User: The target is a gamma-glutamylcyclotransferase AIG2-like domain-containing protein from Spirosomataceae.

Target sequence: MTDLLFVYGTLMQQAANPFSEHLRQHSRYIGRGSFPGQLYLVSWYPGAVSDPAAPTNVCGEVFQLLQPDLTLPLLDEYEDTAGDTGEFIRKPVTVSILGQQKRCWVYLYNFSVEKLVHIPTGDFRPYLK

Starting minibinder: MLSEQERRYRERILEKARELLEAYLEAYEEGMTLEEFEEAISRLPSPGLQGVLREEAEEYFAQ

In silico complex, binder last:
């Protein structure tokens, strides 16, 4: 089990919503990180696929959760994980950050990406208002 | 192309979005401001639900 969370979309520091605010208020920002995979535009929000063999990365932010038992259930509801049947599923992923490899929780897209627009940079920040 | 799981999820979200839209439009007709309407949407859990609801509302207001 890890207390680290990697976010790449609407939970990043640039985002302004109640859930990103909760995250910022109940965690310590560690830094920017990445993991091998692909990023897609789902709608106004992104979805990521983890792929250790990918030539591309998903870029985002790592937070250390001060109260994982409080924050993770709240974020699970926001990401609509519904166990294994929702739009996102929370899994541990090895994330590169500050020259190290760390296991982080990540909300990965749980549906087909075949029809989604690929974001080749792996970086959702230009889409945030 | 869509899995049965994804199809059921999308149907559930659309149904919920339309139920919420009906309720929110009633509140809007009773004096809720457009700003309050948009704020209420932003507090909903699920980016998917928020997105669908905004699309449905935009179609309503565009007519």

Advisor: All structures and binding changes here are computed predictions, not measurements.

User: The first step is p.Tyr9Phe/p.Pro47Met. In the binder's first helix, Tyr9 hydrogen-bonds to target Asp80 and Glu87 and rests against both and Phe111. Pro47, in the third helix, contacts target Trp44, Tyr45 and Tyr78, with a backbone hydrogen bond to Trp44. Any binding benefit?

Advisor: Yes, a predicted benefit, making this the parent, the design that further swaps build on. Phe9 loses the hydrogen bonds but keeps the packing. Met47 keeps proline's contacts, reaches target Glu79 and Phe88, and bonds backbone to backbone with Tyr78. Its longer side chain may fill this aromatic patch better, though neither swap is isolated.

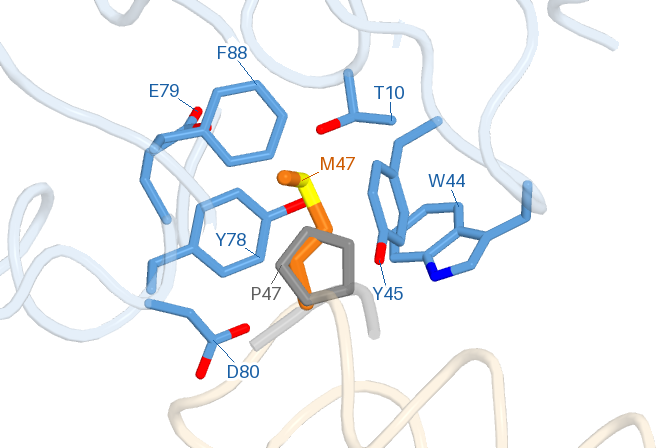
p.Pro47Met near target Trp44, Tyr45, Tyr78 and Phe88, with the old side chain gray, the new one orange and target residues blue. These views use one predicted model apiece and draw its polar contacts as dashes; the description keeps to bonds found in a majority of the models.

User: Binder Arg43, in the second helix, grazes target Pro18 and Phe19. Does p.Arg43Phe retain, exceed or fall short of the parent's binding?

Advisor: It falls far short in the prediction, with no reliable bound arrangement. Such faint contacts don't explain the loss.

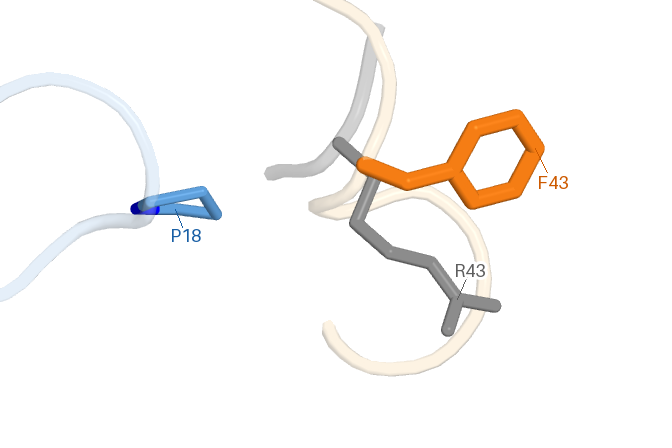
p.Arg43Phe overlaid on the parent's pose, beside target Pro18.

User: Binder Phe9 lies against target Asp80, Glu87 and Phe111, and Arg43 skims Pro18 and Phe19. Is p.Phe9Tyr/p.Arg43Lys predicted to strengthen or weaken binding?

Advisor: To weaken it greatly, leaving no credible complex. The starting design docks with Tyr9, so suspicion leans toward losing Arg43, even with its charge preserved, but the pair prevents a firm verdict.

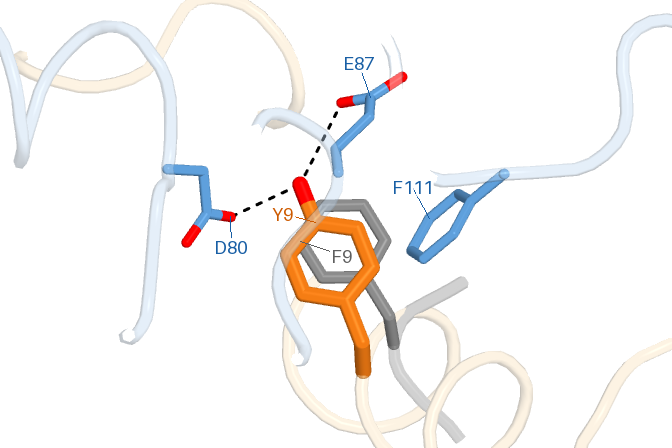
p.Phe9Tyr beside target Asp80, Glu87 and Phe111.

User: Met1, at the binder's tip, brushes target Lys115. What would happen to binding with p.Met1Tyr?

Advisor: It is predicted to weaken sharply, and the binder's placement becomes uncertain. That marginal contact offers no explanation.

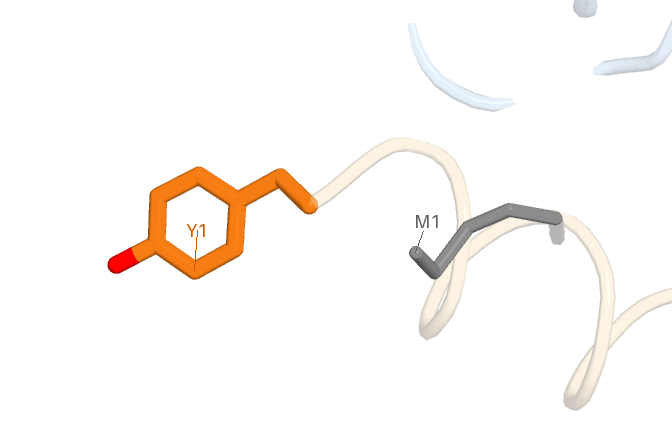
p.Met1Tyr overlaid on the parent's pose, with no target residue close enough to draw.

User: Binder Leu44, in the loop before the third helix, just reaches target Phe19. Would p.Leu44Ile make this a poorer binder?

Advisor: No, a better one by prediction, and it becomes the parent. Ile44 still only grazes Phe19, but binder Pro45 now rests on that ring and Met47 gains a backbone hydrogen bond to target Asp80. Binder Gln5 loses its bond to the target's Thr85 backbone. The branched side chain may help indirectly by repositioning the loop.

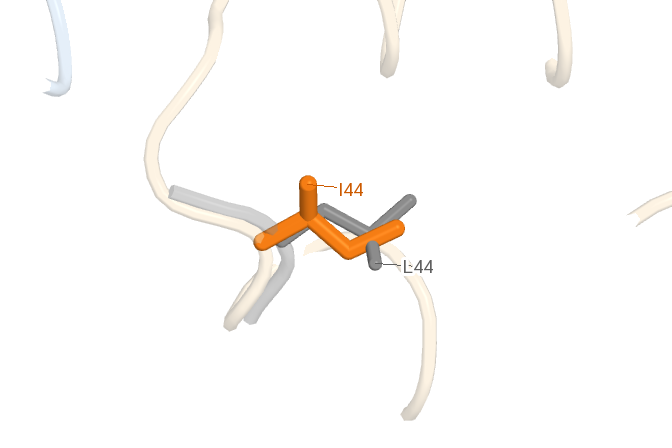
p.Leu44Ile, with no target residue close enough to draw.

User: In that loop, Pro45 touches target Phe19 and Glu77. Binder Met47 nestles among target Trp44, Tyr45, Tyr78, Glu79 and Phe88, its backbone bonding to Trp44, Tyr78 and Asp80. Is p.Pro45Arg/p.Met47Ile a gain or a loss?

Advisor: A large predicted loss, without a dependable pose. Removing proline may loosen the loop, or the shorter isoleucine may lack methionine's reach. Either could be responsible.

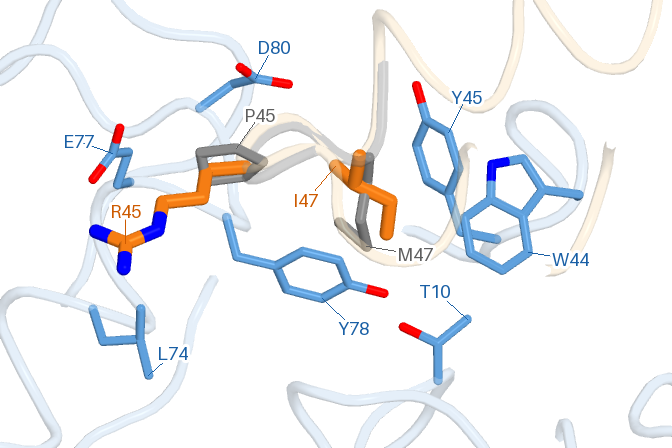
p.Pro45Arg/p.Met47Ile near target Trp44, Tyr45, Glu77 and Tyr78.

User: Any benefit from p.Pro45Ile alone, replacing the same contact with target Phe19 and Glu77?

Advisor: None; it's a severe predicted liability, and no convincing complex emerges. Both variants lacking Pro45 fare badly, suggesting that its rigid ring shapes the loop in a way hydrophobicity alone cannot.

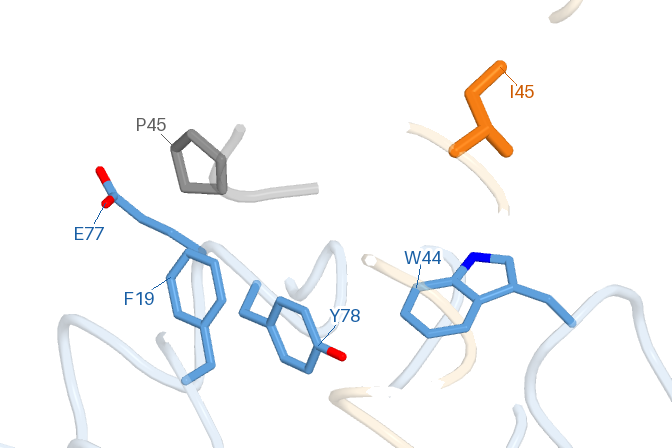
p.Pro45Ile overlaid on the parent's pose, near target Phe19, Trp44, Glu77 and Tyr78.

User: Glu6, in the binder's first helix, leans on target Phe111. Does p.Glu6Lys match, beat or trail the parent?

Advisor: Its predicted binding trails badly, with no trustworthy placement. Glu6 has no salt bridge to the target to lose, so the contacts leave the cause unclear.

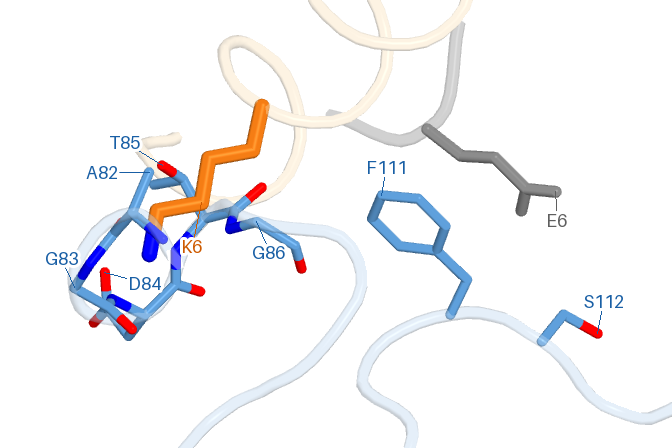
p.Glu6Lys overlaid on the parent's pose, near target Asp84, Thr85, Phe111 and Ser112.

User: Next is p.Phe9Met/p.Arg43Glu. Binder Phe9 covers target Asp80, Glu87 and Phe111, while Arg43 lightly meets Pro18 and Phe19. Stronger or weaker?

Advisor: Predicted to be far weaker, with no clear docking position. Losing the ring at position 9 could contribute, but all three variants replacing Arg43 collapse. Perhaps that arginine supports the binder's own shape.

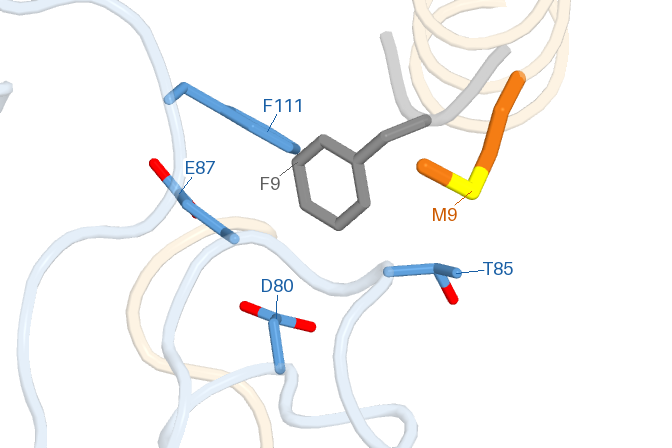
p.Phe9Met overlaid on the parent's pose, beside target Asp80, Thr85, Glu87 and Phe111.

User: Binder Gln5, in the first helix, sits against target Thr85. Suppose p.Gln5Lys is introduced. What happens?

Advisor: Modelled binding improves, and this becomes the parent. Lys5 hydrogen-bonds to the target's Asp84 backbone and lies on Phe111. A long, positive side chain plausibly suits this acidic loop, although no salt bridge appears.

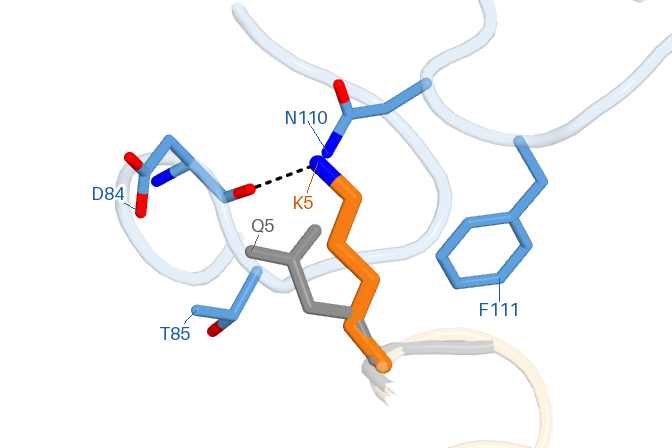
p.Gln5Lys near target Asp84, Thr85, Asn110 and Phe111.

User: Binder Phe9 still contacts target Asp80, Glu87 and Phe111, and Ser42, in the second helix, skirts Pro18 and Phe19. Would p.Phe9His/p.Ser42Gln bind more poorly?

Advisor: No, about as well in the prediction, so the parent stays. His9 keeps target Asp80 and Phe111 but not Glu87, and Gln42 adds a faint touch on Ala16. Binder Glu6 gains a hydrogen bond to the target's Ser112 backbone, while Lys5 shifts from Phe111 to Thr85. Binder Arg10 loses its salt bridge to target Glu87, and Met47 its bond to Asp80. The changes may offset each other, with another flat ring serving adequately at position 9.

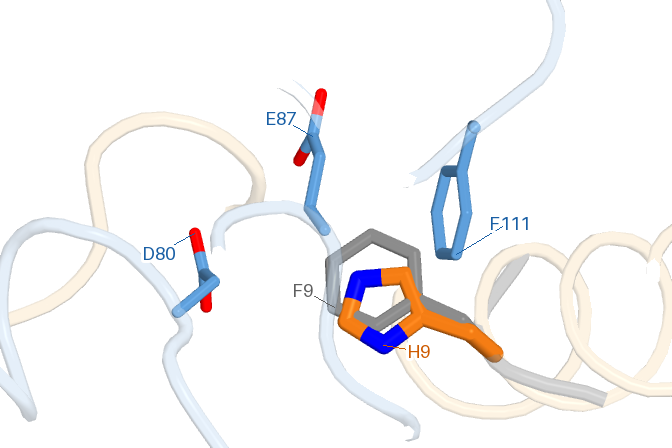
p.Phe9His beside target Asp80, Glu87 and Phe111.

User: In the binder's third helix, Arg54 grazes target Trp44, and Glu55 grazes target Ser43. Is p.Arg54Tyr/p.Glu55Asn a gain or a loss?

Advisor: Seemingly a heavy loss, as the prediction finds no settled pose. Removing two charged residues might unsettle the helix, but the slight contacts implicate neither swap in particular.

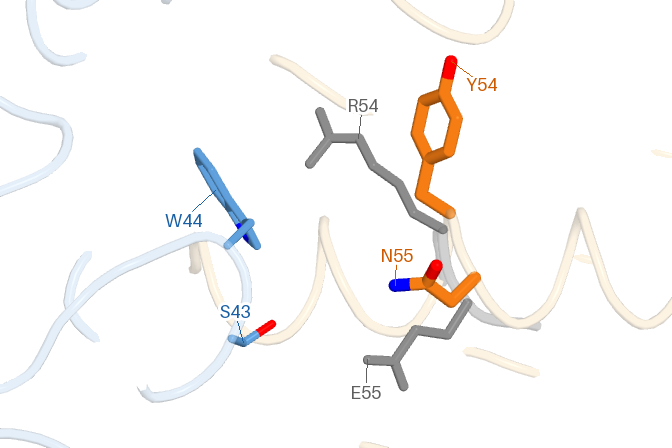
p.Arg54Tyr/p.Glu55Asn overlaid on the parent's pose, near target Ser43 and Trp44.

User: Gln50, on the same helix, presses against target Trp44. Any benefit from p.Gln50Ser?

Advisor: None. Predicted binding drops steeply, and the pose is unreliable. Serine is probably too short to cover the tryptophan ring as glutamine does.

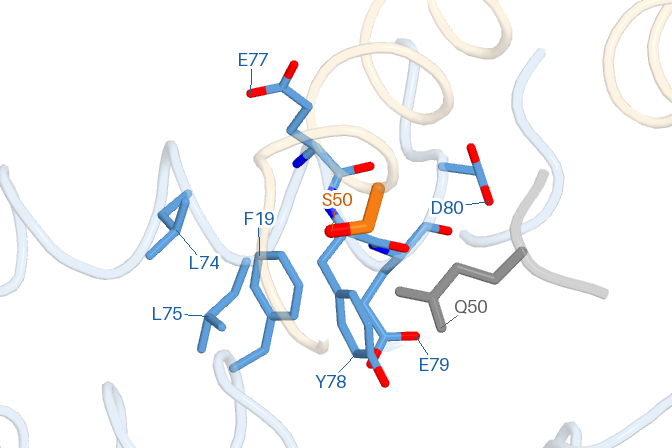
p.Gln50Ser overlaid on the parent's pose, with target Phe19, Glu77, Tyr78 and Asp80.

User: Back at binder Glu6, resting on target Phe111, does p.Glu6Ile retain, exceed or fall short of the parent's binding?

Advisor: It is predicted to fall well short, with no credible arrangement. Neither a positive nor a hydrophobic replacement works, so glutamate's charge may matter, perhaps by steadying the binder's arginine-rich first helix.

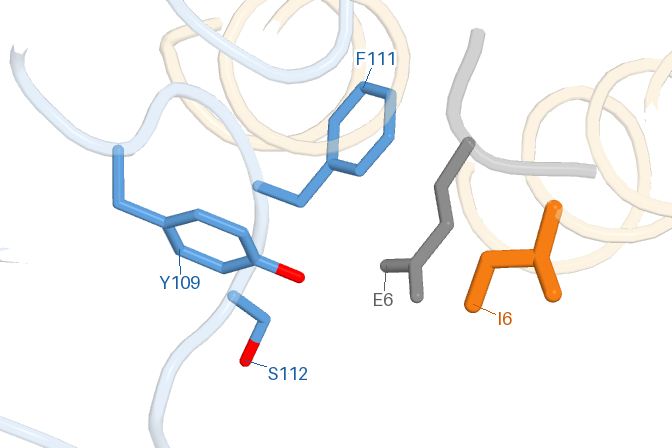
p.Glu6Ile overlaid on the parent's pose, near target Tyr109, Phe111 and Ser112.

User: Binder Gly48, early in the third helix, hydrogen-bonds through its backbone to target Asp80. Is p.Gly48Ala expected to strengthen or weaken binding?

Advisor: Expected to strengthen it, giving a new parent. Ala48 keeps that bond and adds no contacts. Alanine favors helices more than glycine does, so it may hold the backbone ready for Asp80.

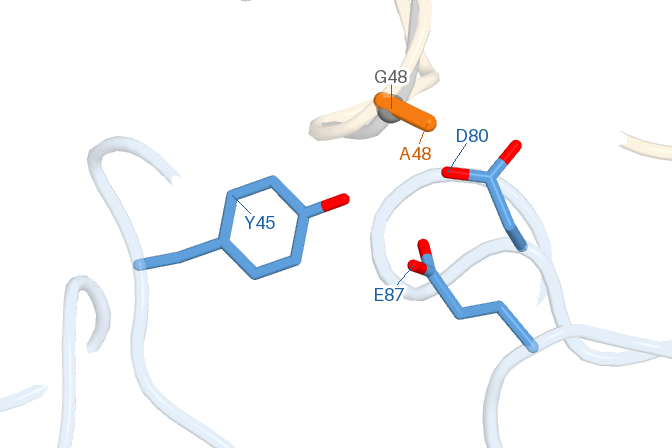
p.Gly48Ala near target Tyr45, Asp80 and Glu87.

User: What would p.Arg54Thr do, given binder Arg54's glancing contact with target Trp44?

Advisor: It would greatly weaken predicted binding, leaving the placement in doubt. Both variants lacking Arg54 suffer, so it may support the helix or the complex in ways that its contact doesn't reveal.

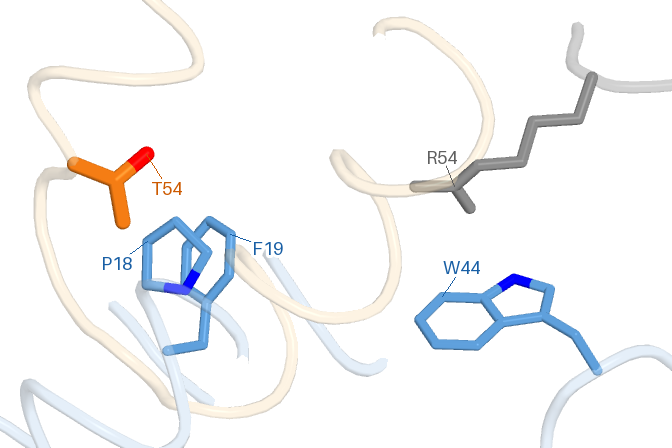
p.Arg54Thr overlaid on the parent's pose, with target Pro18, Phe19 and Trp44.

User: Which design comes out best, and what does this target want?

Advisor: The best carries p.Gln5Lys/p.Tyr9Phe/p.Leu44Ile/p.Pro47Met/p.Gly48Ala. It has a confidently modelled interface and far better predicted binding than the start.

Its sequence: MLSEKERRFRERILEKARELLEAYLEAYEEGMTLEEFEEAISRIPSMALQGVLREEAEEYFAQ

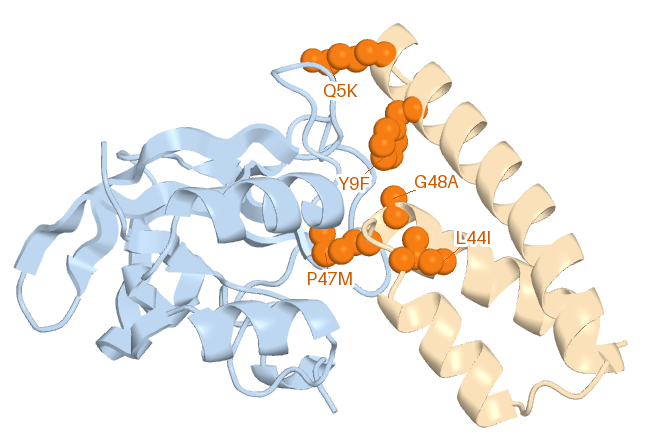
The final complex, with the target pale blue, the binder pale orange and side chains differing from the start as orange spheres.

The predictions favor two contact regions. In the binder's first helix, Lys5, Glu6, a ring such as Phe9, and Arg10 gather around target Phe111. Lys5 also bonds to the target's Asp84 backbone, while Arg10, never varied, pairs with Glu87 and bonds to Tyr109.

Around the start of the third helix, they favor branched Ile44, rigid Pro45 against target Phe19, long, flexible Met47 among target Trp44, Tyr45, Tyr78 and Phe88, helix-friendly Ala48, and Gln50 covering Trp44. Binder Ser46 and the backbones of Met47 and Ala48 hydrogen-bond to target Asp80.

They disfavor replacing binder Glu6 or Pro45, shortening Gln50, and treating Met1, Arg43 or Arg54 as expendable just because they make so little contact with the target.